# Tuning a minibinder against a STAS-like domain

The surface this binder covers combines glycine- and serine-containing loops, dotted with acidic residues, and an adjoining helix that presents valines, a histidine and a tyrosine. It belongs to a STAS-like domain-containing protein from Rhodanobacteraceae, and the binder is a helical miniprotein of 89 residues.

Target sequence: MTSNFTINIAQDFSDVPSGRFPEDGPFNGQLFRERFLVPVLKRSEVVDVVLDNAEGYGSSFLEEAFAGLVRVNHFKKDFLKKHLHLMAKTVVARHYKSVIEGLIEKAKPDSSVTSQSRSE

Starting binder: GREEIAEEVIEKLRELFRERGLEDSPDFRRLEEFVRKEFGAGTDPKKLNELFFEKVMELFGDDESASTPRLVTAALRALIEAVAELERQ

Co-folded model of the target and the binder:
């Protein structure tokens, strides 16, 4: 098939994702990353992530879900530029897209085996 | 004028934060001061949206509750409307 895999966060996950880990709530960044993003990206497929129409995104959610792709899962930034497409039409969504892009750009692979703690 | 638009958006922001019991918080006061400062300094309308979003995420972005992202987004929308009004001047 020629169409990309599409994840609409507001429709498919939560209209107000927040929290980093499961103890913070059910629609947290770790869950979104591991269950929605990683499976597609590990297959080297392109995923279109729609940011429009959410009520908002928690900053810990965004960092864990997207920067965690680099920090925890060790995806390369060049790979993510090609396979992770952030779709944003509204002004609000474009601001969140910019935040996500900055988080990914600043992220570095953690040096431990796997970081499960809130790194300081 | 700029000052009048700034005070109008601050009042909208205060109402949003009041719904959450946050209108008297030190962080809301900092946000208020930020808006007055940037509007008073003549900051470019395009930069106002960017700087405001950065500031509100700095002050309120780390709350793990689901209600905080809603407040942040509502605040951003109010500022976007104020900036659009400023550009129509």
């Amino acid at each position: 098939m020629t169409s990309n895999f599409t994840i609409n966060i507001a429709q498919d996950f939560s209209d107000v994702p927040s929290g980093r880990f499961p103890e913070d709530g059910p629609f947290n960044g770790q869950l979104f990353r591991e269950r929605f993003l990683v499976p597609v990206l590990k297959r080297s497929e392109v995923v279109d992530v729609v940011l429009d129409n959410a009520e908002g995104y928690g900053s810990s959610f965004l960092e864990e879900a997207f920067a965690g792709l680099v920090r925890v899962n060790h995806f390369k930034k060049d790979f993510l530029k090609k396979h992770l497409h952030l779709m944003a039409k509204t002004v609000v969504a474009r601001h969140y897209k910019s935040v996500i892009e900055g988080l990914i750009e600043k992220a570095k692979p953690d040096s431990s085996v796997t970081s499960q703690s809130r790194s300081e | 004028g700029r000052e009048e638009i700034a005070e109008e958006v601050i009042e909208k922001l205060r109402e949003l934060f009041r719904e959450r019991g946050l209108e008297d918080s030190p962080d809301f006061r900092r946000l208020e001061e930020f808006v007055r400062k940037e509007f008073g300094a003549g900051t470019d309308p395009k930069k106002l949206n960017e700087l405001f979003f950065e500031k509100v995420m700095e002050l309120f972005g780390d709350d793990e509750s689901a209600s905080t992202p809603r407040l942040v987004t509502a605040a951003l929308r109010a500022l976007i409307e104020a900036v659009a009004e400023l550009e129509r001047q």

All structures and changes in binding here come from computation, with nothing measured. Each round adds mutations to the template, meaning the best design so far. Mutated positions are always the binder's, and their partners are the target's.

## Helices 3 and 4 and the connecting loop

Round 1 combines D62Y, S65W and T73I. Loop residues Asp62 and Ser65 only graze the target, while Thr73 in helix 4 hydrogen-bonds to target Tyr96 and the Glu55 backbone. Following these mutations, predicted binding is reduced. No reliable pose emerges, so either the bulkier loop or the β-branched hydrocarbon at 73 could be responsible.

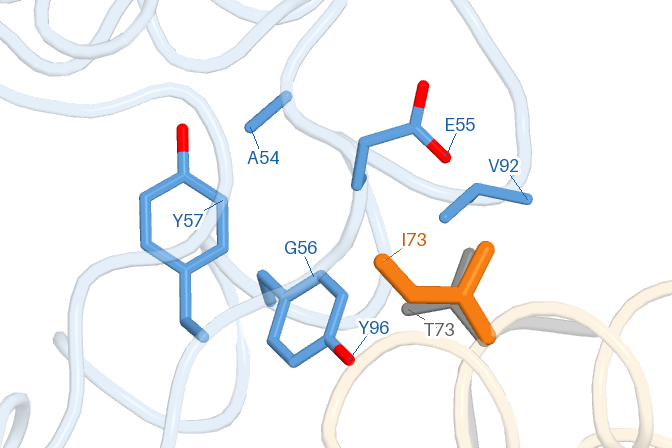
T73I is overlaid on the template's pose near target Glu55 and Tyr96, with the old side chain gray, the new one orange and target residues blue. Throughout, dashed lines are the polar contacts of just the one model drawn; the description keeps to bonds found in a majority of the models.

Round 2 tries A66L, R70Q and R77M, all in helix 4. Ala66 and Arg70 rest on target Val16, Arg70 forms a salt bridge with Glu55, and Arg77 skims Ala54 and Val92. The likely effect is that binding gets weaker. The placement is uncertain, but removing positive charge beside an acidic loop is a plausible cost.

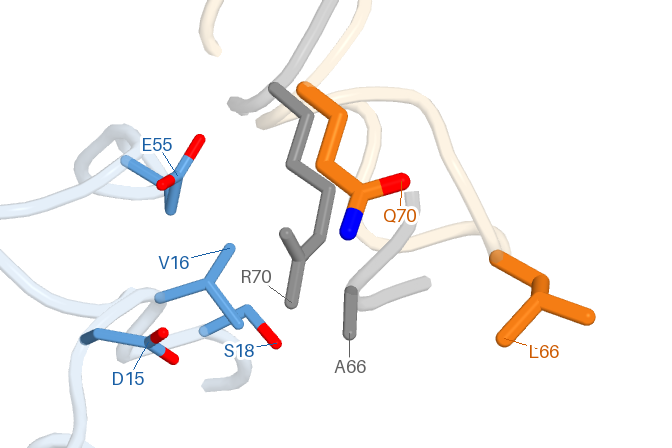
R70Q and A66L are overlaid on the template's pose near target Asp15, Val16 and Glu55.

Round 3 brings E50R, F53Y and D62L. In helix 3, Glu50 brushes target His95 and Phe53 lies against His95, Tyr96 and Val99; Asp62 is peripheral. This binder is predicted to underperform the template. It has no dependable pose, though tyrosine's hydroxyl may be awkward on a largely nonpolar patch.

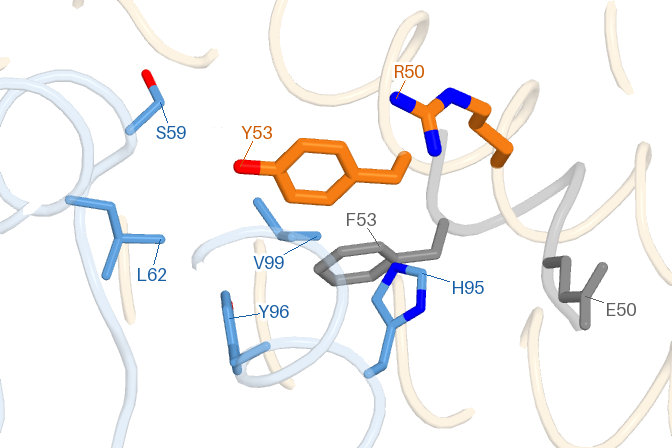
F53Y and E50R are shown with target His95, Tyr96 and Val99.

Round 4 makes E64D, P69I, L76E and I80S. Loop residue Glu64 hydrogen-bonds to target Ser60 but sits near the like-charged Asp24. In helix 4, Pro69 covers target Val16 and Gly56 through Gly58, Leu76 meets Val92 and His95, and Ile80 meets Val91. Introduced together, these mutations are a large predicted improvement, and the variant becomes the template.

Asp64 keeps the Ser60 bond without the close approach to Asp24. Ile69 retains proline's contacts and also reaches target Ser18, while Glu76 and Ser80 still touch Val92 and Val91 respectively. Less repulsion and fuller packing probably help, although no mutation is isolated.

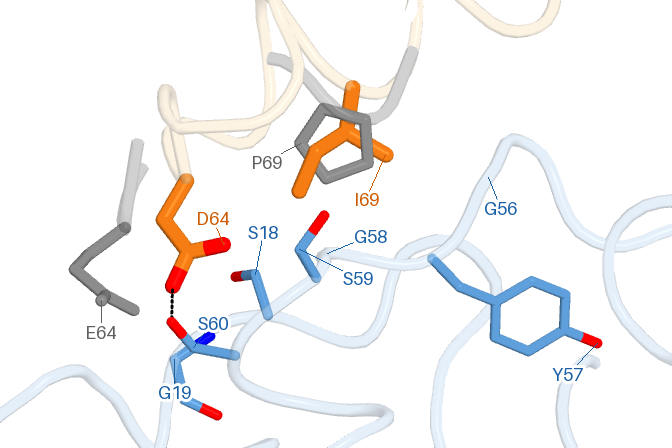
P69I and E64D are shown with target Ser18 and Gly56 through Ser60.

Round 5 changes two of those positions again with D64L and I69Y, replacing the partner of target Ser60 and the side chain over Val16 and Gly56 through Gly58. The variant shows much poorer predicted binding and cannot be placed with confidence. Leucine cannot make aspartate's hydrogen bond, and tyrosine may be too large to sit so near the target backbone.

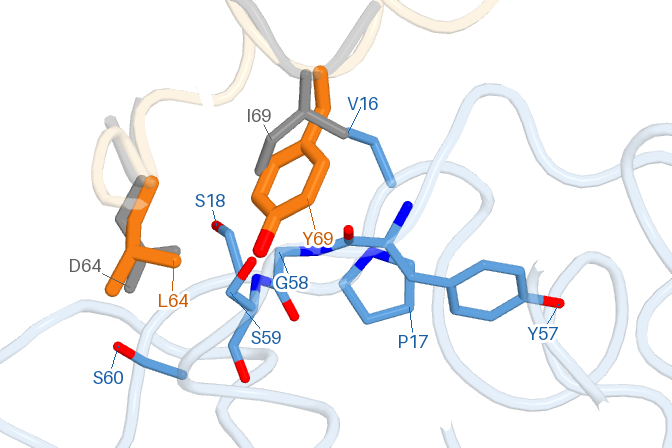
I69Y and D64L are overlaid on the template's pose near target Val16, Gly58 and Ser60.

Round 6 combines N49D, M57R, G61P and R77K. Helix 3 residues Asn49 and Met57 graze target Val91 and Ser59 respectively. Gly61 in the loop makes a backbone hydrogen bond with Ser59, and Arg77 now bonds to the Ala54 backbone. Following these mutations, modelled binding is reduced.

Asp49 stays marginal, Arg57 reaches target Val99, and the binder's Asp63 picks up bonds to Ser59. However, Pro61 and Lys77 lose their predecessors' hydrogen bonds, which may outweigh those gains. Proline has no backbone NH and restricts the shape of a loop.

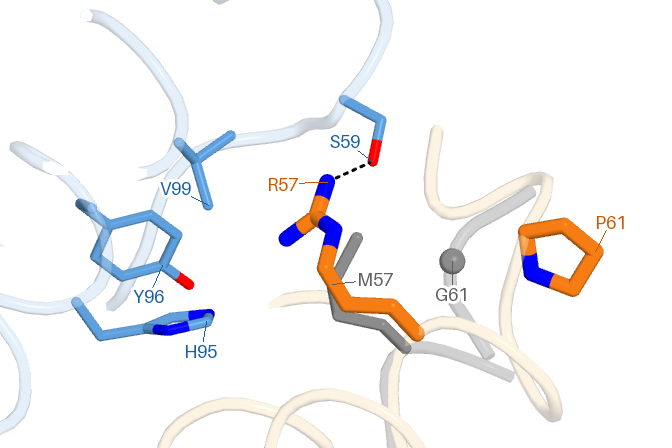
M57R and G61P are shown with target Ser59 and Val99.

## The contact faces of the two helices

Round 7 applies I69V, T73A, S80Q and A82R along helix 4. Ile69 covers target Val16 and the loop around Tyr57, Thr73 bonds to Glu55 and Tyr96, Ser80 touches Val91, and Ala82 has no steady partner. The likely effect is that binding gets much weaker. Valine may underfill the space at 69, but without a trustworthy pose that is conjecture.

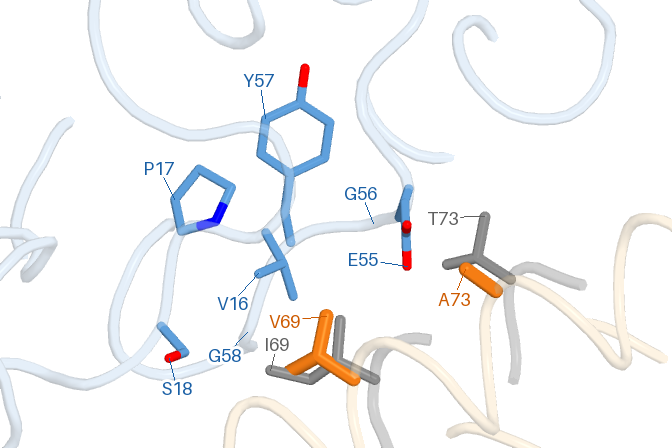
I69V and T73A are shown with target Val16 and Glu55 through Gly58.

Round 8 puts N49Y and F53Y into helix 3, where Asn49 skims target Val91 and Phe53 currently contacts Val91 and His95. This binder is predicted to fall far short of the template, with no convincing pose. F53Y has now featured in two setbacks, though the neighboring tyrosine could also crowd the target helix.

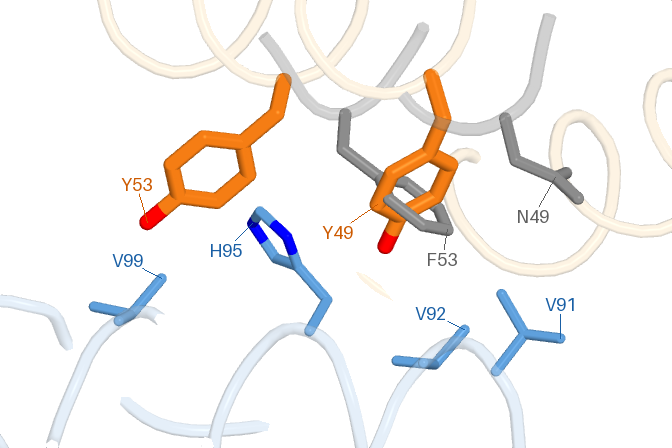
F53Y and N49Y are shown with target Val91, Val92 and His95.

Round 9 tests D64H, T73K and R77L. The old side chains all make hydrogen bonds: Asp64 to target Ser60, Thr73 to Glu55 and Tyr96, and Arg77 to Ala54. Introduced into the template, the set is a major predicted setback. Its geometry is unresolved; leucine cannot replace arginine's bond, and histidine and lysine may fit their sites poorly.

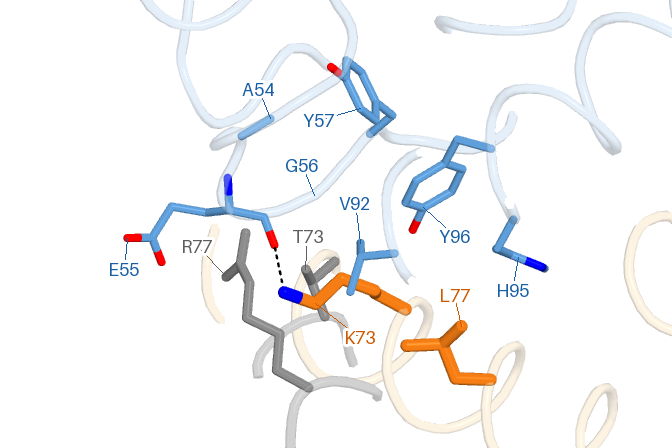
T73K and R77L are shown with target Ala54, Glu55 and Tyr96.

Round 10 pairs N49D and A75L with the reversions D64E and I69P. Asn49 is marginal and Ala75 in helix 4 has no steady contact, whereas Asp64 holds target Ser60 and Ile69 spans Val16, Ser18 and Gly56 through Gly58. The variant shows far poorer computed binding.

Glu64 loses steady contact, Pro69 misses target Ser18, and Leu75 finds no partner. New bonds from Asp49 and Glu76 to target His95 do not compensate. This suggests that Asp64, Ile69 or both drive much of round 4's gain, although the other two mutations cloud the comparison.

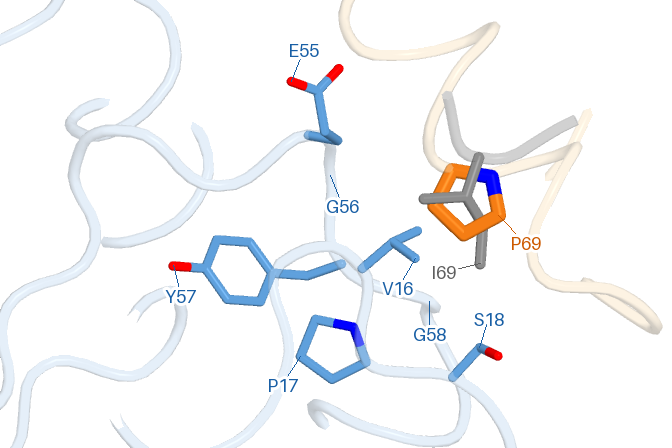
I69P is shown with target Val16, Ser18 and Gly56 through Gly58.

## Contacts around the target's loops

Round 11 introduces G61S, D64S and R70H. Gly61 and Asp64 bond to target Ser59 and Ser60 respectively, and Arg70 now forms salt bridges with both Asp15 and Glu55. Following these mutations, predicted binding is sharply reduced and no firm pose remains. Histidine is shorter than arginine and mostly neutral, so it probably cannot bridge those acids, and the serines may unsettle the binder's loop.

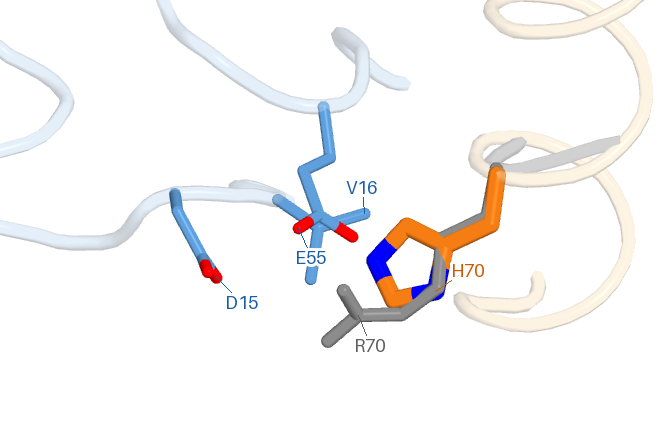
R70H is overlaid on the template's pose near target Asp15, Val16 and Glu55.

Round 12 consists of M57R, D64E and I69H. Met57 only brushes target Ser59, Asp64 bonds to Ser60, and Ile69 packs between Val16 and Gly58. The likely effect is that binding gets far weaker. The pose is unreliable, but glutamate could revive the repulsion from target Asp24, and a polar ring may substitute poorly for isoleucine.

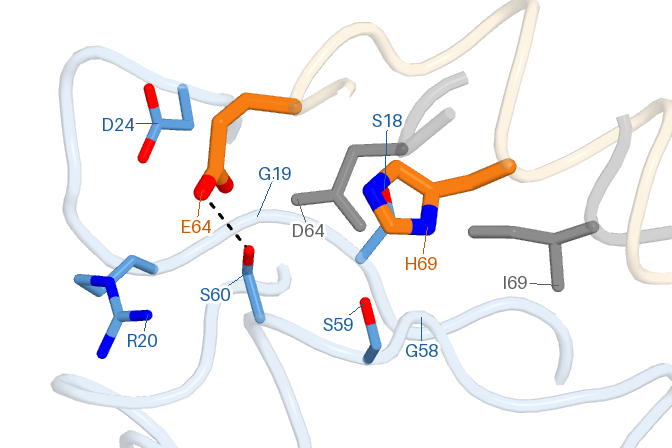
I69H and D64E are shown with target Ser18, Asp24, Gly58 and Ser60.

Round 13 makes F34Y, I69V, T73Q and E76R. Phe34 in helix 2 has no steady target contact. Ile69 and Thr73 line the target's Glu55 to Gly58 loop, and Glu76 touches Val92. This binder is expected to underperform the template by a wide margin. With no credible pose the cause stays open, although I69V recurs from round 7.

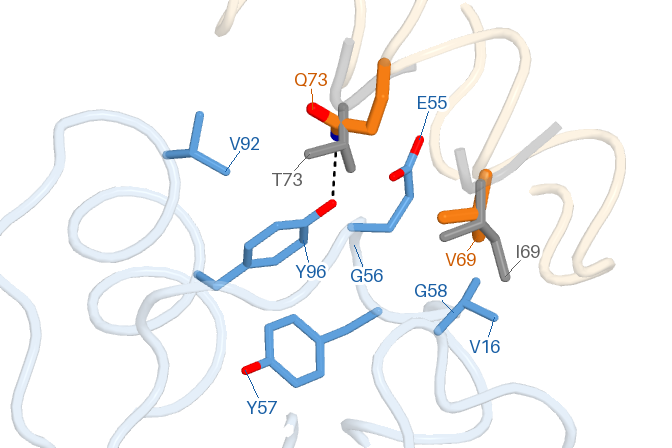
I69V and T73Q are shown with target Val16, Glu55, Gly56 and Tyr96.

## Along the target's His95 helix and Glu55 loop

Round 14 uses F53P and R77F, replacing the ring against target Val91 and His95 and the hydrogen-bond donor to Ala54. Introduced here, the pair is a severe predicted setback, leaving no clear pose. Proline probably distorts helix 3 while removing its aromatic contact, and phenylalanine offers the target backbone no side-chain donor.

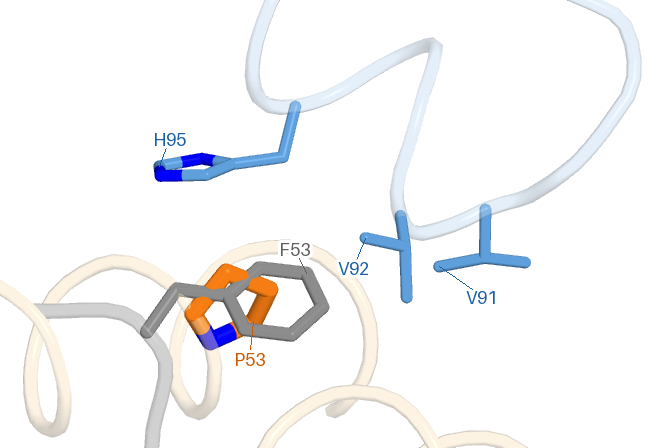
F53P is shown with target Val91, Val92 and His95.

Round 15 combines F53W, I69W, R70I and R77N. Phe53 packs against target Val91 and His95, Ile69 against Val16 and nearby loops, and the arginines engage Asp15, Glu55 and Ala54. The variant shows much poorer modelled binding. Its placement is doubtful, but oversized rings and lost positive charge are both reasonable suspects.

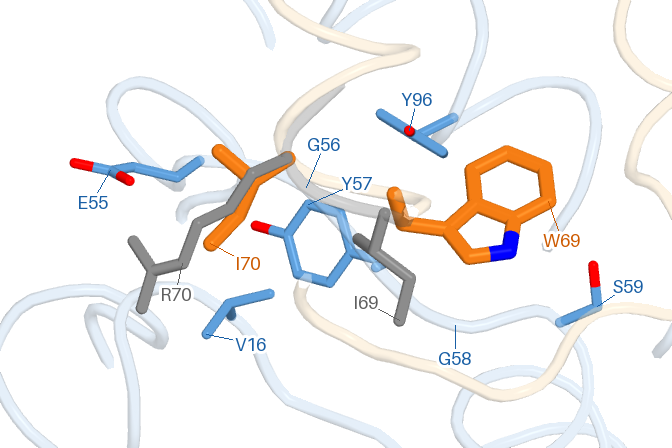
I69W and R70I are overlaid on the template's pose near target Val16 and Glu55 through Gly58.

Round 16 tries N49S and A66D. Asn49 grazes target Val91, and Ala66 rests on Val16. Following these mutations, predicted binding is enhanced, and both are carried into a new template.

Ser49 hydrogen-bonds to target His95, and Asp66 keeps the Val16 contact. The binder's Phe53 trades Val91 for Tyr96 and Val99, while Asp64 gains contact with Gly58. The new bond and reseated ring may explain the gain, and aspartate near the start of helix 4 may also stabilize that helix.

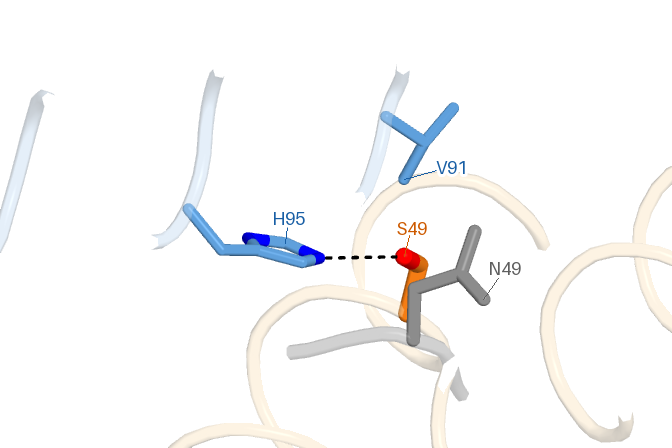
N49S is shown with target Val91 and His95.

Round 17 applies E50A, F53H, T73S and E76Q. Glu50 skims target His95, Phe53 covers His95, Tyr96 and Val99, Thr73 bonds to Glu55 and Tyr96, and Glu76 now bonds to His95. The likely effect is that binding gets much weaker. No pose is secure, but a smaller, polar ring at 53 and fewer acids around target His95 could both hurt.

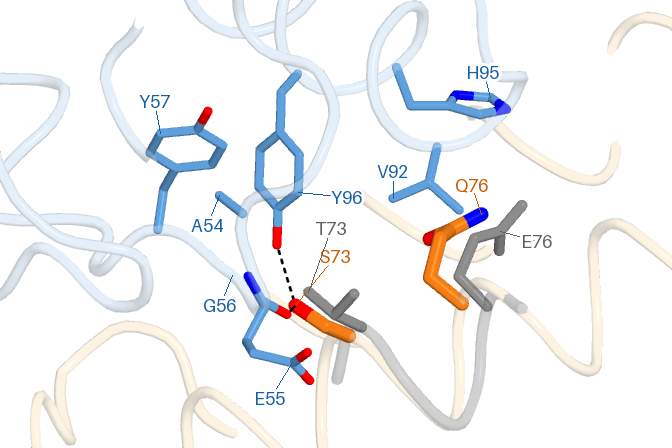
T73S and E76Q are shown with target Glu55, Val92, His95 and Tyr96.

Round 18 tests D62N and T73R. Asp62 has no steady partner, while Thr73 bonds to target Tyr96 and the Glu55 backbone. This binder is predicted to underperform the template.

Asn62 grazes target Ser59, and Arg73 lies against Glu55 and Val92 without threonine's bonds. The binder's Glu50 gains a salt bridge to target Arg94, but Ser49 loses a bond to His95, Phe53 leaves Val99, and Gly61 releases Ser59. The long arginine may be pushing the binder out of position.

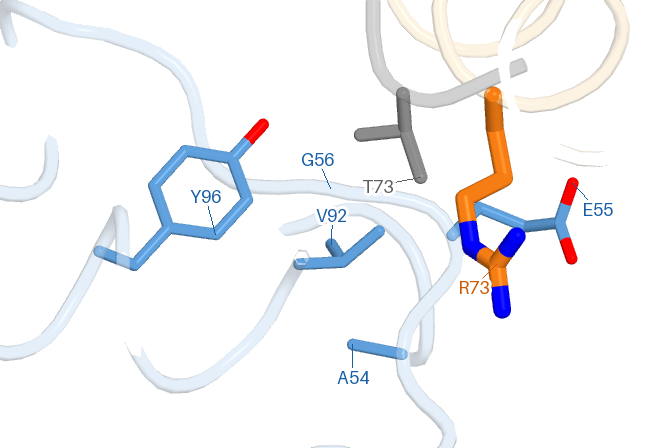
T73R is shown with target Glu55, Val92 and Tyr96.

Round 19 brings E50D, T73G and L79F. Glu50 brushes target His95, Thr73 retains its Glu55 and Tyr96 bonds, and Leu79 in helix 4 has no steady contact. Introduced together, these mutations are a predicted improvement, and all are kept.

Asp50 hydrogen-bonds to target His95 as Ser49 gives up a bond there. Gly73 only skims Glu55, the binder's Arg77 switches from the Ala54 backbone to that of Glu55, and Phe79 has no steady partner. Threonine's bonds are evidently dispensable in this combination. Glycine may let helix 4 settle more comfortably, but its contribution is not isolated.

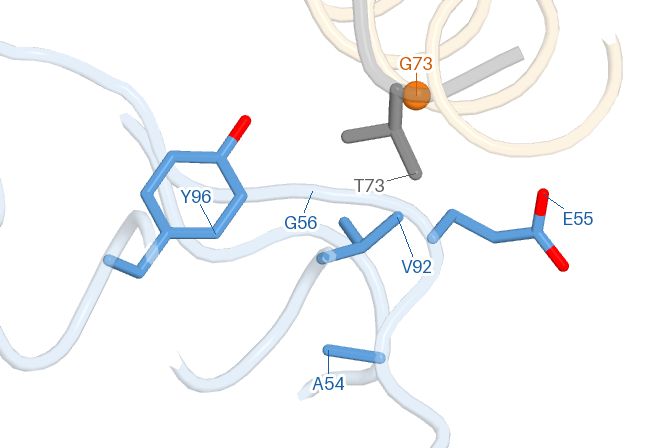
T73G is shown with target Ala54, Glu55, Gly56 and Tyr96.

## What this surface asks of a binder

The round 19 design is the best overall, with a confidently modelled interface and far stronger predicted binding than the start. It carries N49S, E50D, E64D, A66D, P69I, T73G, L76E, L79F and I80S.

Final binder: GREEIAEEVIEKLRELFRERGLEDSPDFRRLEEFVRKEFGAGTDPKKLSDLFFEKVMELFGDDDSDSTIRLVGAAERAFSEAVAELERQ

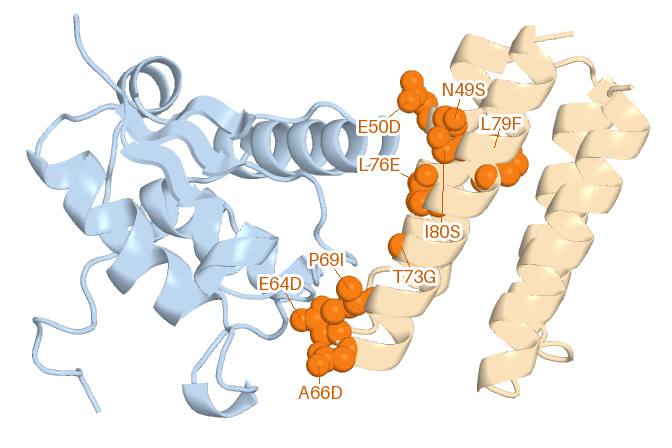
The final complex has the target in pale blue, the binder in pale orange and side chains that differ from the start as orange spheres.

The predictions favor two closely fitted nonpolar contacts: Phe53 on target His95, Tyr96 and Val99, and Ile69 on Val16, Ser18 and Gly56 through Gly58. Every variant that replaces either residue fares worse, although always alongside other mutations.

Around these, they favor short acids and a glycine. Asp64 bonds to target Ser60 and the Ser59 and Ser60 backbone, Gly61 to Ser59, and Asp66 to Ser18. Asp50 and the longer Glu76 share target His95. The target's acidic loops suit arginines, with Arg70 pairing with Asp15 and Arg77 with Glu55. Position 73 carries glycine in the best design and threonine in earlier templates, while every other substitution tried there accompanies a loss.

The predictions argue against resizing the side chains at 53 and 69, lengthening the acid at 64 near target Asp24, replacing Gly61 or either arginine, and putting a long side chain at 73.